# Side-chain preferences of a minibinder against a DUF600 family protein

## Sequences and site

Target, a DUF600 family protein or possibly one domain of it: MQKQFEILNDICKIFYENLFKFDKIIYVYKFNPEEDWVGTRMTIFLNEEKIASNFSSEIKDRISNLSQKLHDEMQSHTGGDWRKFTLTINEERKAKTEFIYEIQSCMDEFKN

Starting minibinder, 63 residues: NNISLDVHVKESKFDALMRKAEAFQPEYDERTGRDLLLAPKPLPGGIVRILISNDPEPIAAAQ

This is the structural model for those sequences.
Amino acid sequence: MQKQFEILNDICKIFYENLFKFDKIIYVYKFNPEEDWVGTRMTIFLNEEKIASNFSSEIKDRISNLSQKLHDEMQSHTGGDWRKFTLTINEERKAKTEFIYEIQSCMDEFKN
Amino acid sequence: NNISLDVHVKESKFDALMRKAEAFQPEYDERTGRDLLLAPKPLPGGIVRILISNDPEPIAAAQ
């Protein structure tokens, strides 16, 4: 079993354990190690409306730490160095991932 | 259209990131025909929340 899939499952489980019902979850993790920042966004839909997660800082940190671990694991196995990761989970708990390798800016979310 | 991003930085870089975000020059967005606006909001724990929008009223209301 590849470790990256275990890490992805662990991220998804945090969402499942802390959200009783949702239509869609969109989580974004991006970073720039040269400029030493990490950027995150979490959007949760329920009944076609965006809702607040009410996640504690501890839970948010667990998700972001696992996202970095996912990057480090994928880089060690593939040599790839993605800079942005998007996780989308639908109401059937089907997860989709997207990885973007371009160097990121924390101020250009519309420019991509 | 509004997008927010929570940016985690070390304490020593927090003020510099806030100043960089405050100095952001509006950029014309050909897709919508409006300028992109950026508004930083300081949060506890070394976080700068960056709002990016084509609409100045949602930025003011979202803070």

The site comprised a target strand running from D36 to R41, the loop preceding it, and a helical patch containing C106, M107, E109 and F110. The binder's first strand paired with the target strand through backbone hydrogen bonds, while its first helix, third strand and a loop faced the patch.

All structures and binding outcomes here are predictions from modeled interfaces, not measurements. Each mutant was built on, and compared with, the current lead, initially the starting design.

## The paired strand and the C106 patch

The first mutant was I3Q/K10R/A21V. Binder I3 had rested against target R41, E109 and F110, K10 had formed a salt bridge with target D36, and A21 had grazed target M107. Predicted engagement of the target was essentially unchanged, and the lead was retained. Q3 exchanged packing for a hydrogen bond to R41, R10 kept the salt bridge, and V21 met M107, which also gained binder F24 as a partner but lost L38. Gains and losses may have canceled.

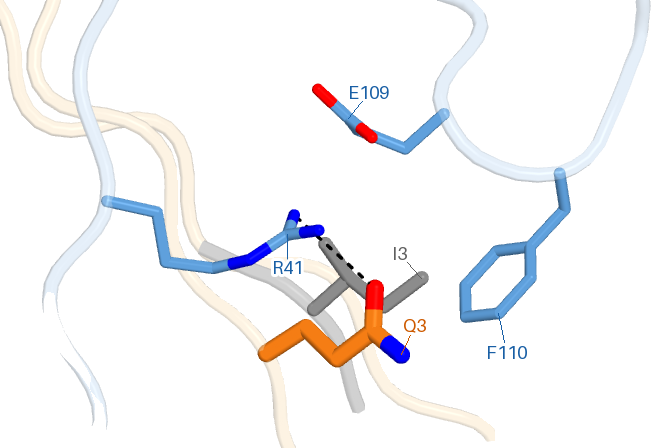
I3Q beside target R41, E109 and F110, with the old side chain gray, the new one orange and target residues blue. Dashes in these pictures mark polar contacts in a single prediction; a bond that most other predictions lack is treated as absent in the text.

I50F altered a third-strand residue that lay against target C106. It was annotated as strongly affinity-reducing in the prediction. No reliable bound arrangement emerged, possibly because a rigid aromatic ring could not fit the space occupied by isoleucine.

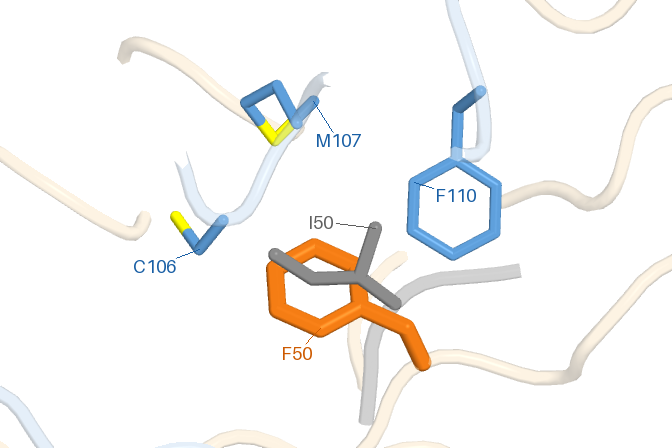
I50F with target C106, M107 and F110.

L5A shortened a first-strand side chain that touched target K30, G39, T40 and C106. Relative to the current lead, it greatly reduced predicted binding, and the complex could not be modeled with confidence. Leucine had spanned the target's strand and helical patch, a distance that a methyl group probably could not cover.

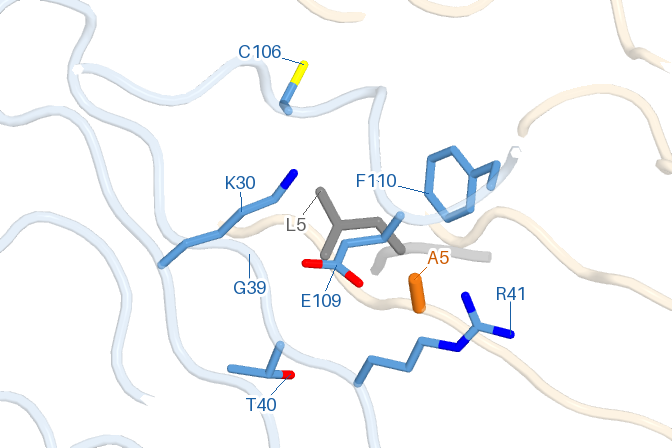
L5A among target K30, G39, T40 and C106.

In V9Y/L17Y, the replaced residues were V9, which contacted target W37, and L17, at the fringe of target C106 and M107. Modeled engagement waned sharply, leaving no dependable pose. Either tyrosine could have crowded the interface or disturbed the binder's fold.

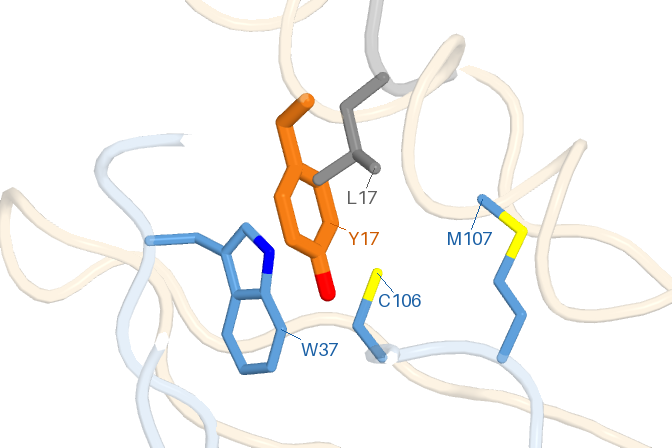
L17Y, overlaid on the lead's pose, with target W37, C106 and M107.

V7L changed the strand residue that touched target W37 and C106. The prediction classed it as affinity-reducing, and its placement was uncertain. Leucine is as nonpolar as valine but longer and not β-branched, so shape or strand preference was the likely problem.

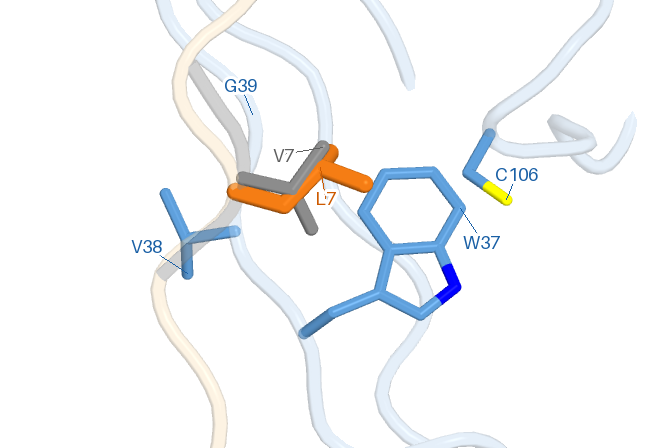
V7L near target W37, V38, G39 and C106.

L5V/L17M/L36R combined changes at L5 and L17 with one at binder L36, a loop residue lying against target F110. Its computed effect was to reduce binding, with no well-defined complex. The shorter residue at position 5 recalled L5A, although methionine at 17 or a charge beside F110 could also have contributed.

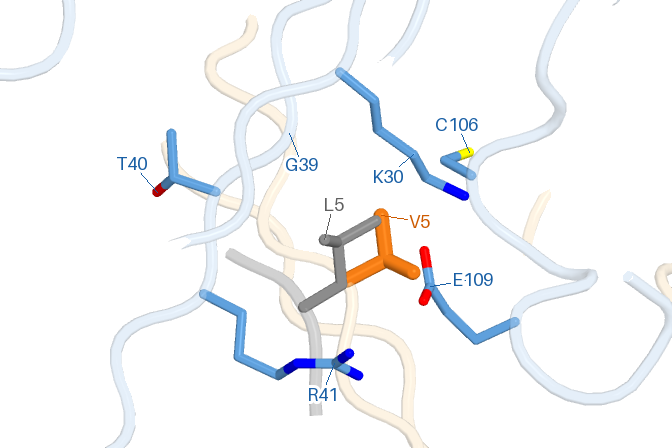
L5V, overlaid on the lead's pose, with target K30, G39, T40 and C106.

H8N/K20I/I50N replaced H8, whose backbone paired with target V38, along with K20 and I50, which touched target M107 and C106, respectively. Predicted engagement fell steeply, and no credible pose was found. Asparagine can preserve backbone hydrogen bonds but is a poor strand former, and at position 50 it put a polar group in a nonpolar setting. Both were plausible causes, though no substitution was isolated.

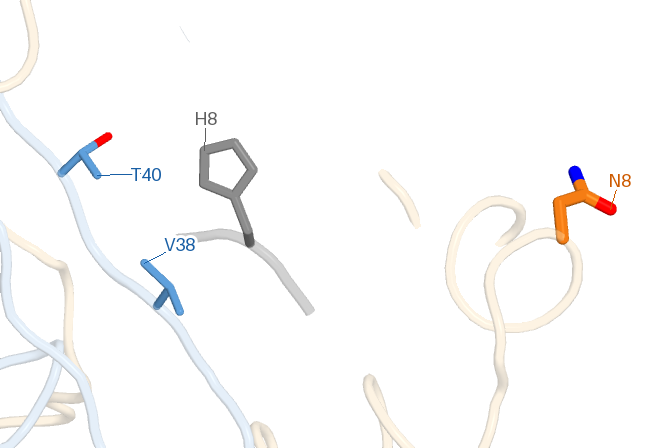
H8N, overlaid on the lead's pose, with target V38 and T40.

D6K/K20S/A21Y altered D6, the backbone partner of target T40, and the two helix residues next to target M107. The computed annotation was strongly affinity-reducing, with the binding mode unresolved. Charge reversal, lost packing at position 20 and added bulk at 21 could not be separated as explanations.

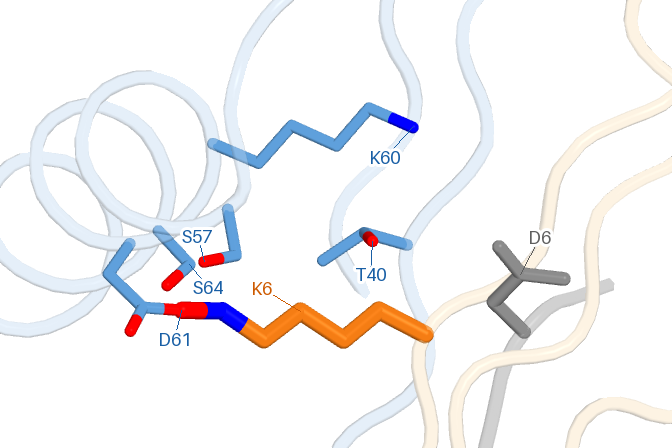
D6K with target T40, S57, K60 and D61.

## The N-terminal loop and the interface flanks

I3V/E22K trimmed the residue next to target R41, E109 and F110 and reversed the charge of E22, which had no persistent target contact. The pair improved predicted binding and became the current lead. V3 kept the same partners, and K22 remained out of contact. A snugger fit or the more positive charge may have helped, but the contacts did not reveal which.

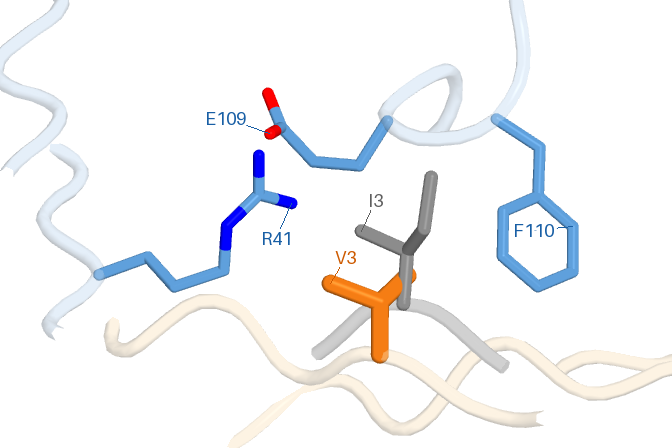
I3V beside target R41, E109 and F110.

V7P placed proline in the paired strand, where valine had contacted target W37 and C106. Modeled engagement dropped markedly, and the binder had no trustworthy placement. Proline lacks an amide hydrogen and restricts the backbone, so it probably distorted the strand. Together with V7L, this suggested a need for a compact, strand-favoring residue.

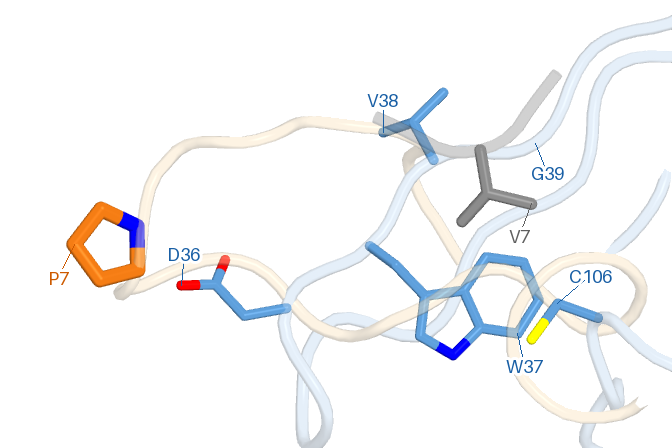
V7P, overlaid on the lead's pose, with target W37, V38, G39 and C106.

V3I/L5R restored the original residue at position 3 and replaced L5, which now reached target E109 as well as K30, G39, T40 and C106. It was annotated as strongly affinity-reducing in the model, which gave no convincing complex. Because I3 had been compatible with the starting pose, a charged arginine in the leucine's tightly surrounded position was the likelier cause.

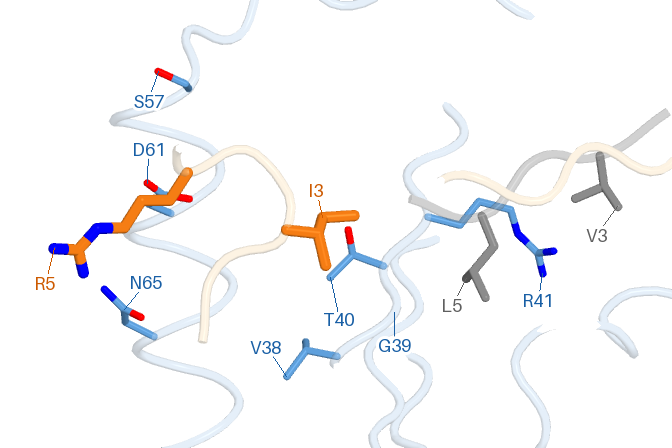
V3I/L5R, overlaid on the lead's pose, with target V38, G39, T40 and R41.

D6N/L36P/I52D changed the backbone partner of target T40 and two residues touching target F110, of which I52 also met M107. Predicted binding was greatly reduced, and no clear pose remained. A carboxylate against this nonpolar surface was a plausible liability, as was a proline-constrained loop.

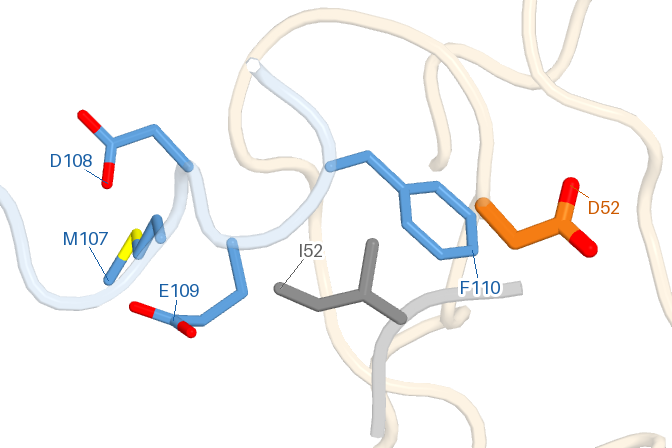
I52D, overlaid on the lead's pose, with target M107, D108, E109 and F110.

K13V/K20I removed two helix lysines. K13 had hydrogen-bonded to the backbone of target E35 and touched D36, while K20 had lain against target M107. Computed engagement waned severely, without a settled binding mode. Valine could not supply the side-chain hydrogen bond, and both β-branched replacements may have destabilized the helix.

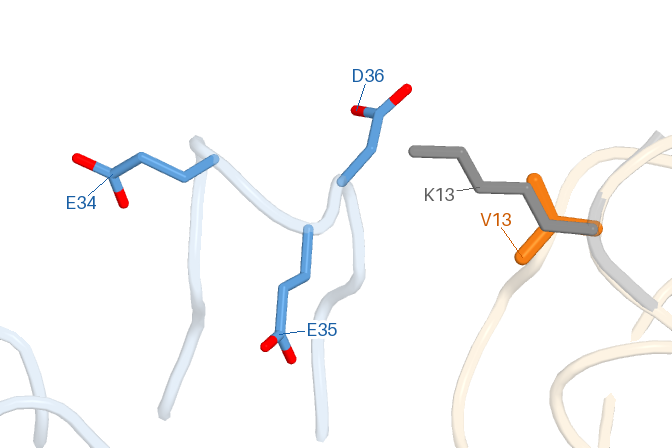
K13V, overlaid on the lead's pose, with target E34, E35 and D36.

K10M/L17Y/I52L involved the salt-bridge partner of target D36, the leucine bordering target C106 and M107, and the isoleucine against target M107 and F110. The predicted annotation was strongly affinity-reducing, and the pose was indeterminate. L17Y had also been present in an earlier unfavorable mutant, which made it a suspect, but the lost charge or reshaped residue 52 could have mattered too.

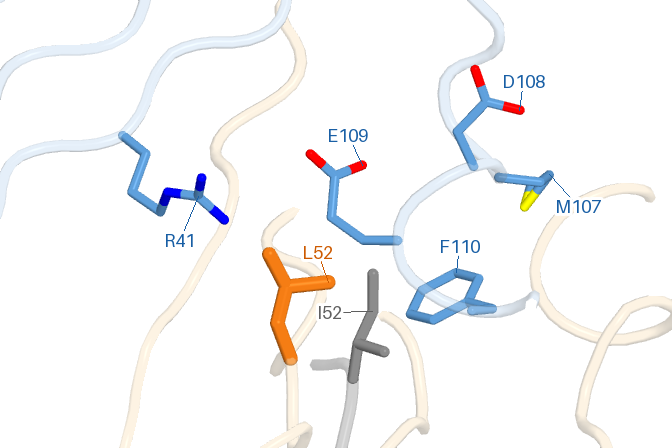
I52L with target M107, E109 and F110.

## The W37 contact and the helix face

V9I added a methylene group to the residue contacting target W37. It greatly improved predicted binding and became the current lead. I9 still met W37, while binder K10 exchanged its salt bridge with target D36 for a backbone hydrogen bond. Binder K13 shifted its hydrogen bond from the backbone of target E35 to that of E34, L17 settled against target C106, and K20 left target M107. Isoleucine may have covered the tryptophan better and extended the strand pairing, without the bulk of the earlier tyrosine.

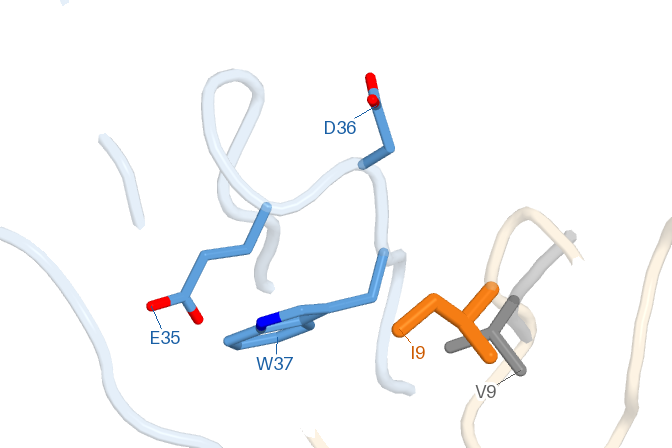
V9I beside target E35, D36 and W37.

K20E reversed the charge of a residue that now formed a salt bridge with target E35. Predicted engagement waned sharply. E20 lay against target M107 instead, binder K10 traded its backbone bond and packing with target D36 for a salt bridge, and K13 returned to the E35 backbone. Binder E27 also touched target N112. In this sequence background, the extra negative charge near an acidic loop may have loosened that end of the interface.

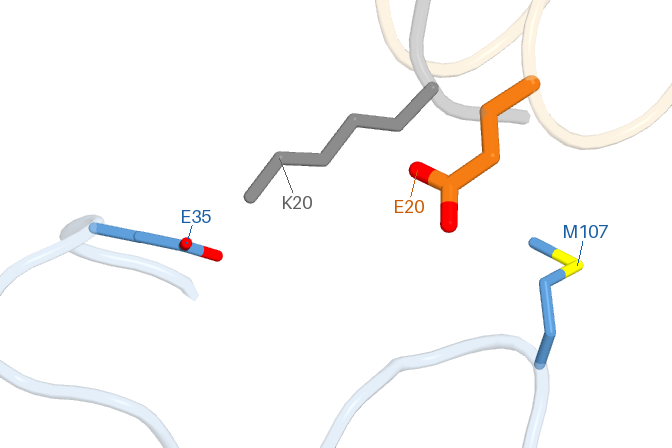
K20E with target E35 and M107.

S4A/L36V/I52L altered S4, which only skimmed target T40, R41 and F110, and two residues resting on F110. The mutant was computed to be strongly affinity-reducing. L52 still met F110, but A4, V36 and the unchanged binder Y28 did not. Target D36 lost its backbone bond to K10 and its salt bridge to K13, gaining a bridge to K10, and binder R49 approached the like-charged target K60. Poorer coverage of F110 probably contributed.

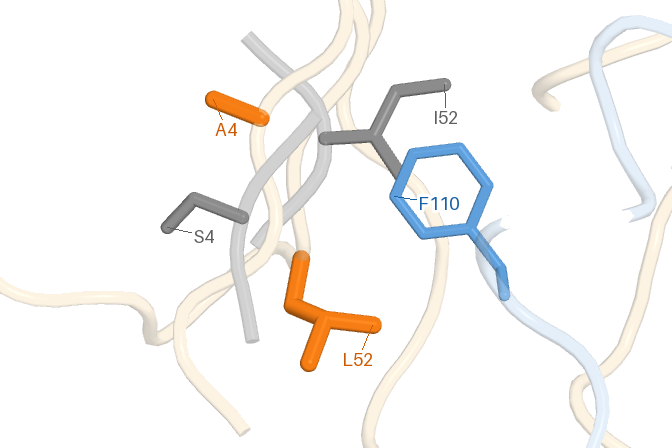
I52L and S4A with target F110, the previous binder overlaid on the mutant's pose.

I9V/A21L returned valine to the position contacting target W37 and enlarged the alanine touching target M107. It did essentially nothing to predicted binding, and the lead was kept. Both positions retained their partners, binder L17 reached W37, and V3 shifted from target R41 to E109. Given the earlier gain from V9I, L21 may have compensated for the reversion, although it was not tested alone.

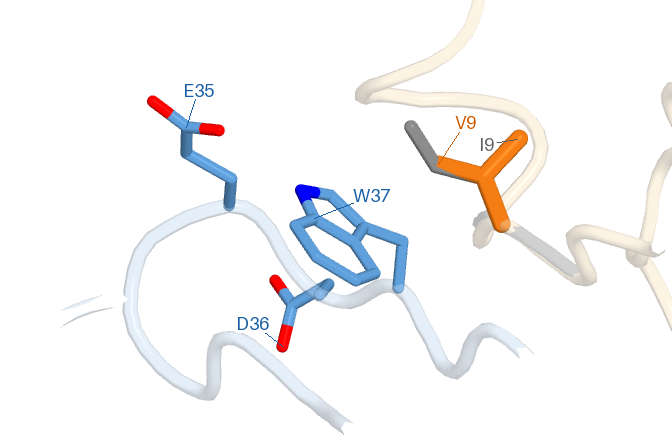
I9V beside target E35, D36 and W37.

D15E/K20E/E30K changed the salt-bridge partner of target E35 and two binder helix residues with no lasting target contact. Predicted engagement intensified, and this mutant became the current lead. E20 hydrogen-bonded to target S105 and touched M107, binder V7 lost target W37, and binder E15 and K30 stayed out of contact. Since K20E alone had been strongly unfavorable, its effect evidently depended on its companions. E30K may have offset the added negative charge, or the helix may have been stabilized, but direct contacts did not explain the reversal.

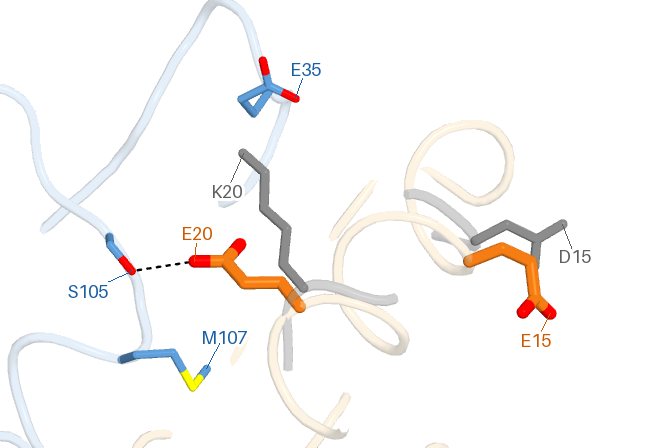
K20E and D15E with target E35, S105 and M107.

## The assembled interface

The best design overall carried I3V/V9I/D15E/K20E/E22K/E30K. It had a confidently modeled interface and far better predicted binding than the starting design.

Final sequence: NNVSLDVHIKESKFEALMREAKAFQPEYDKRTGRDLLLAPKPLPGGIVRILISNDPEPIAAAQ

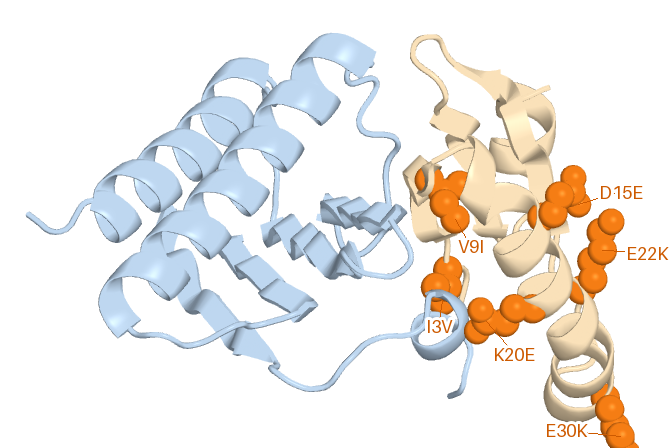
The final complex, with the target pale blue, the binder pale orange and side chains that differ from the start as orange spheres.

The predictions favored an intact binder strand, with the backbones of D6, H8 and K10 paired to target T40, V38 and D36. Its aliphatic side chains needed closely matched shapes: leucine at 5, between the target strand and helical patch, valine at 7, against target C106, and preferably isoleucine at 9, against target W37. Shortening L5, lengthening V7 or introducing proline at 7 was disfavored, as was phenylalanine in place of I50.

Around this strand, the models favored nonpolar cover for target C106, M107 and F110, supplied by binder V3, L17, A21, F24, Y28, L36 and I52. Polar contacts closed the edges, with binder K13 at target E34 and D36, and binder R31 at the backbone of target F110 to N112. Combinations placing tyrosine at 9, 17 or 21, or charges at 5, 36 or 52, fared poorly and appear best avoided, though individual blame was uncertain. Glutamate at 20 was favored only alongside D15E and E30K, so charge changes on the helix are best judged together.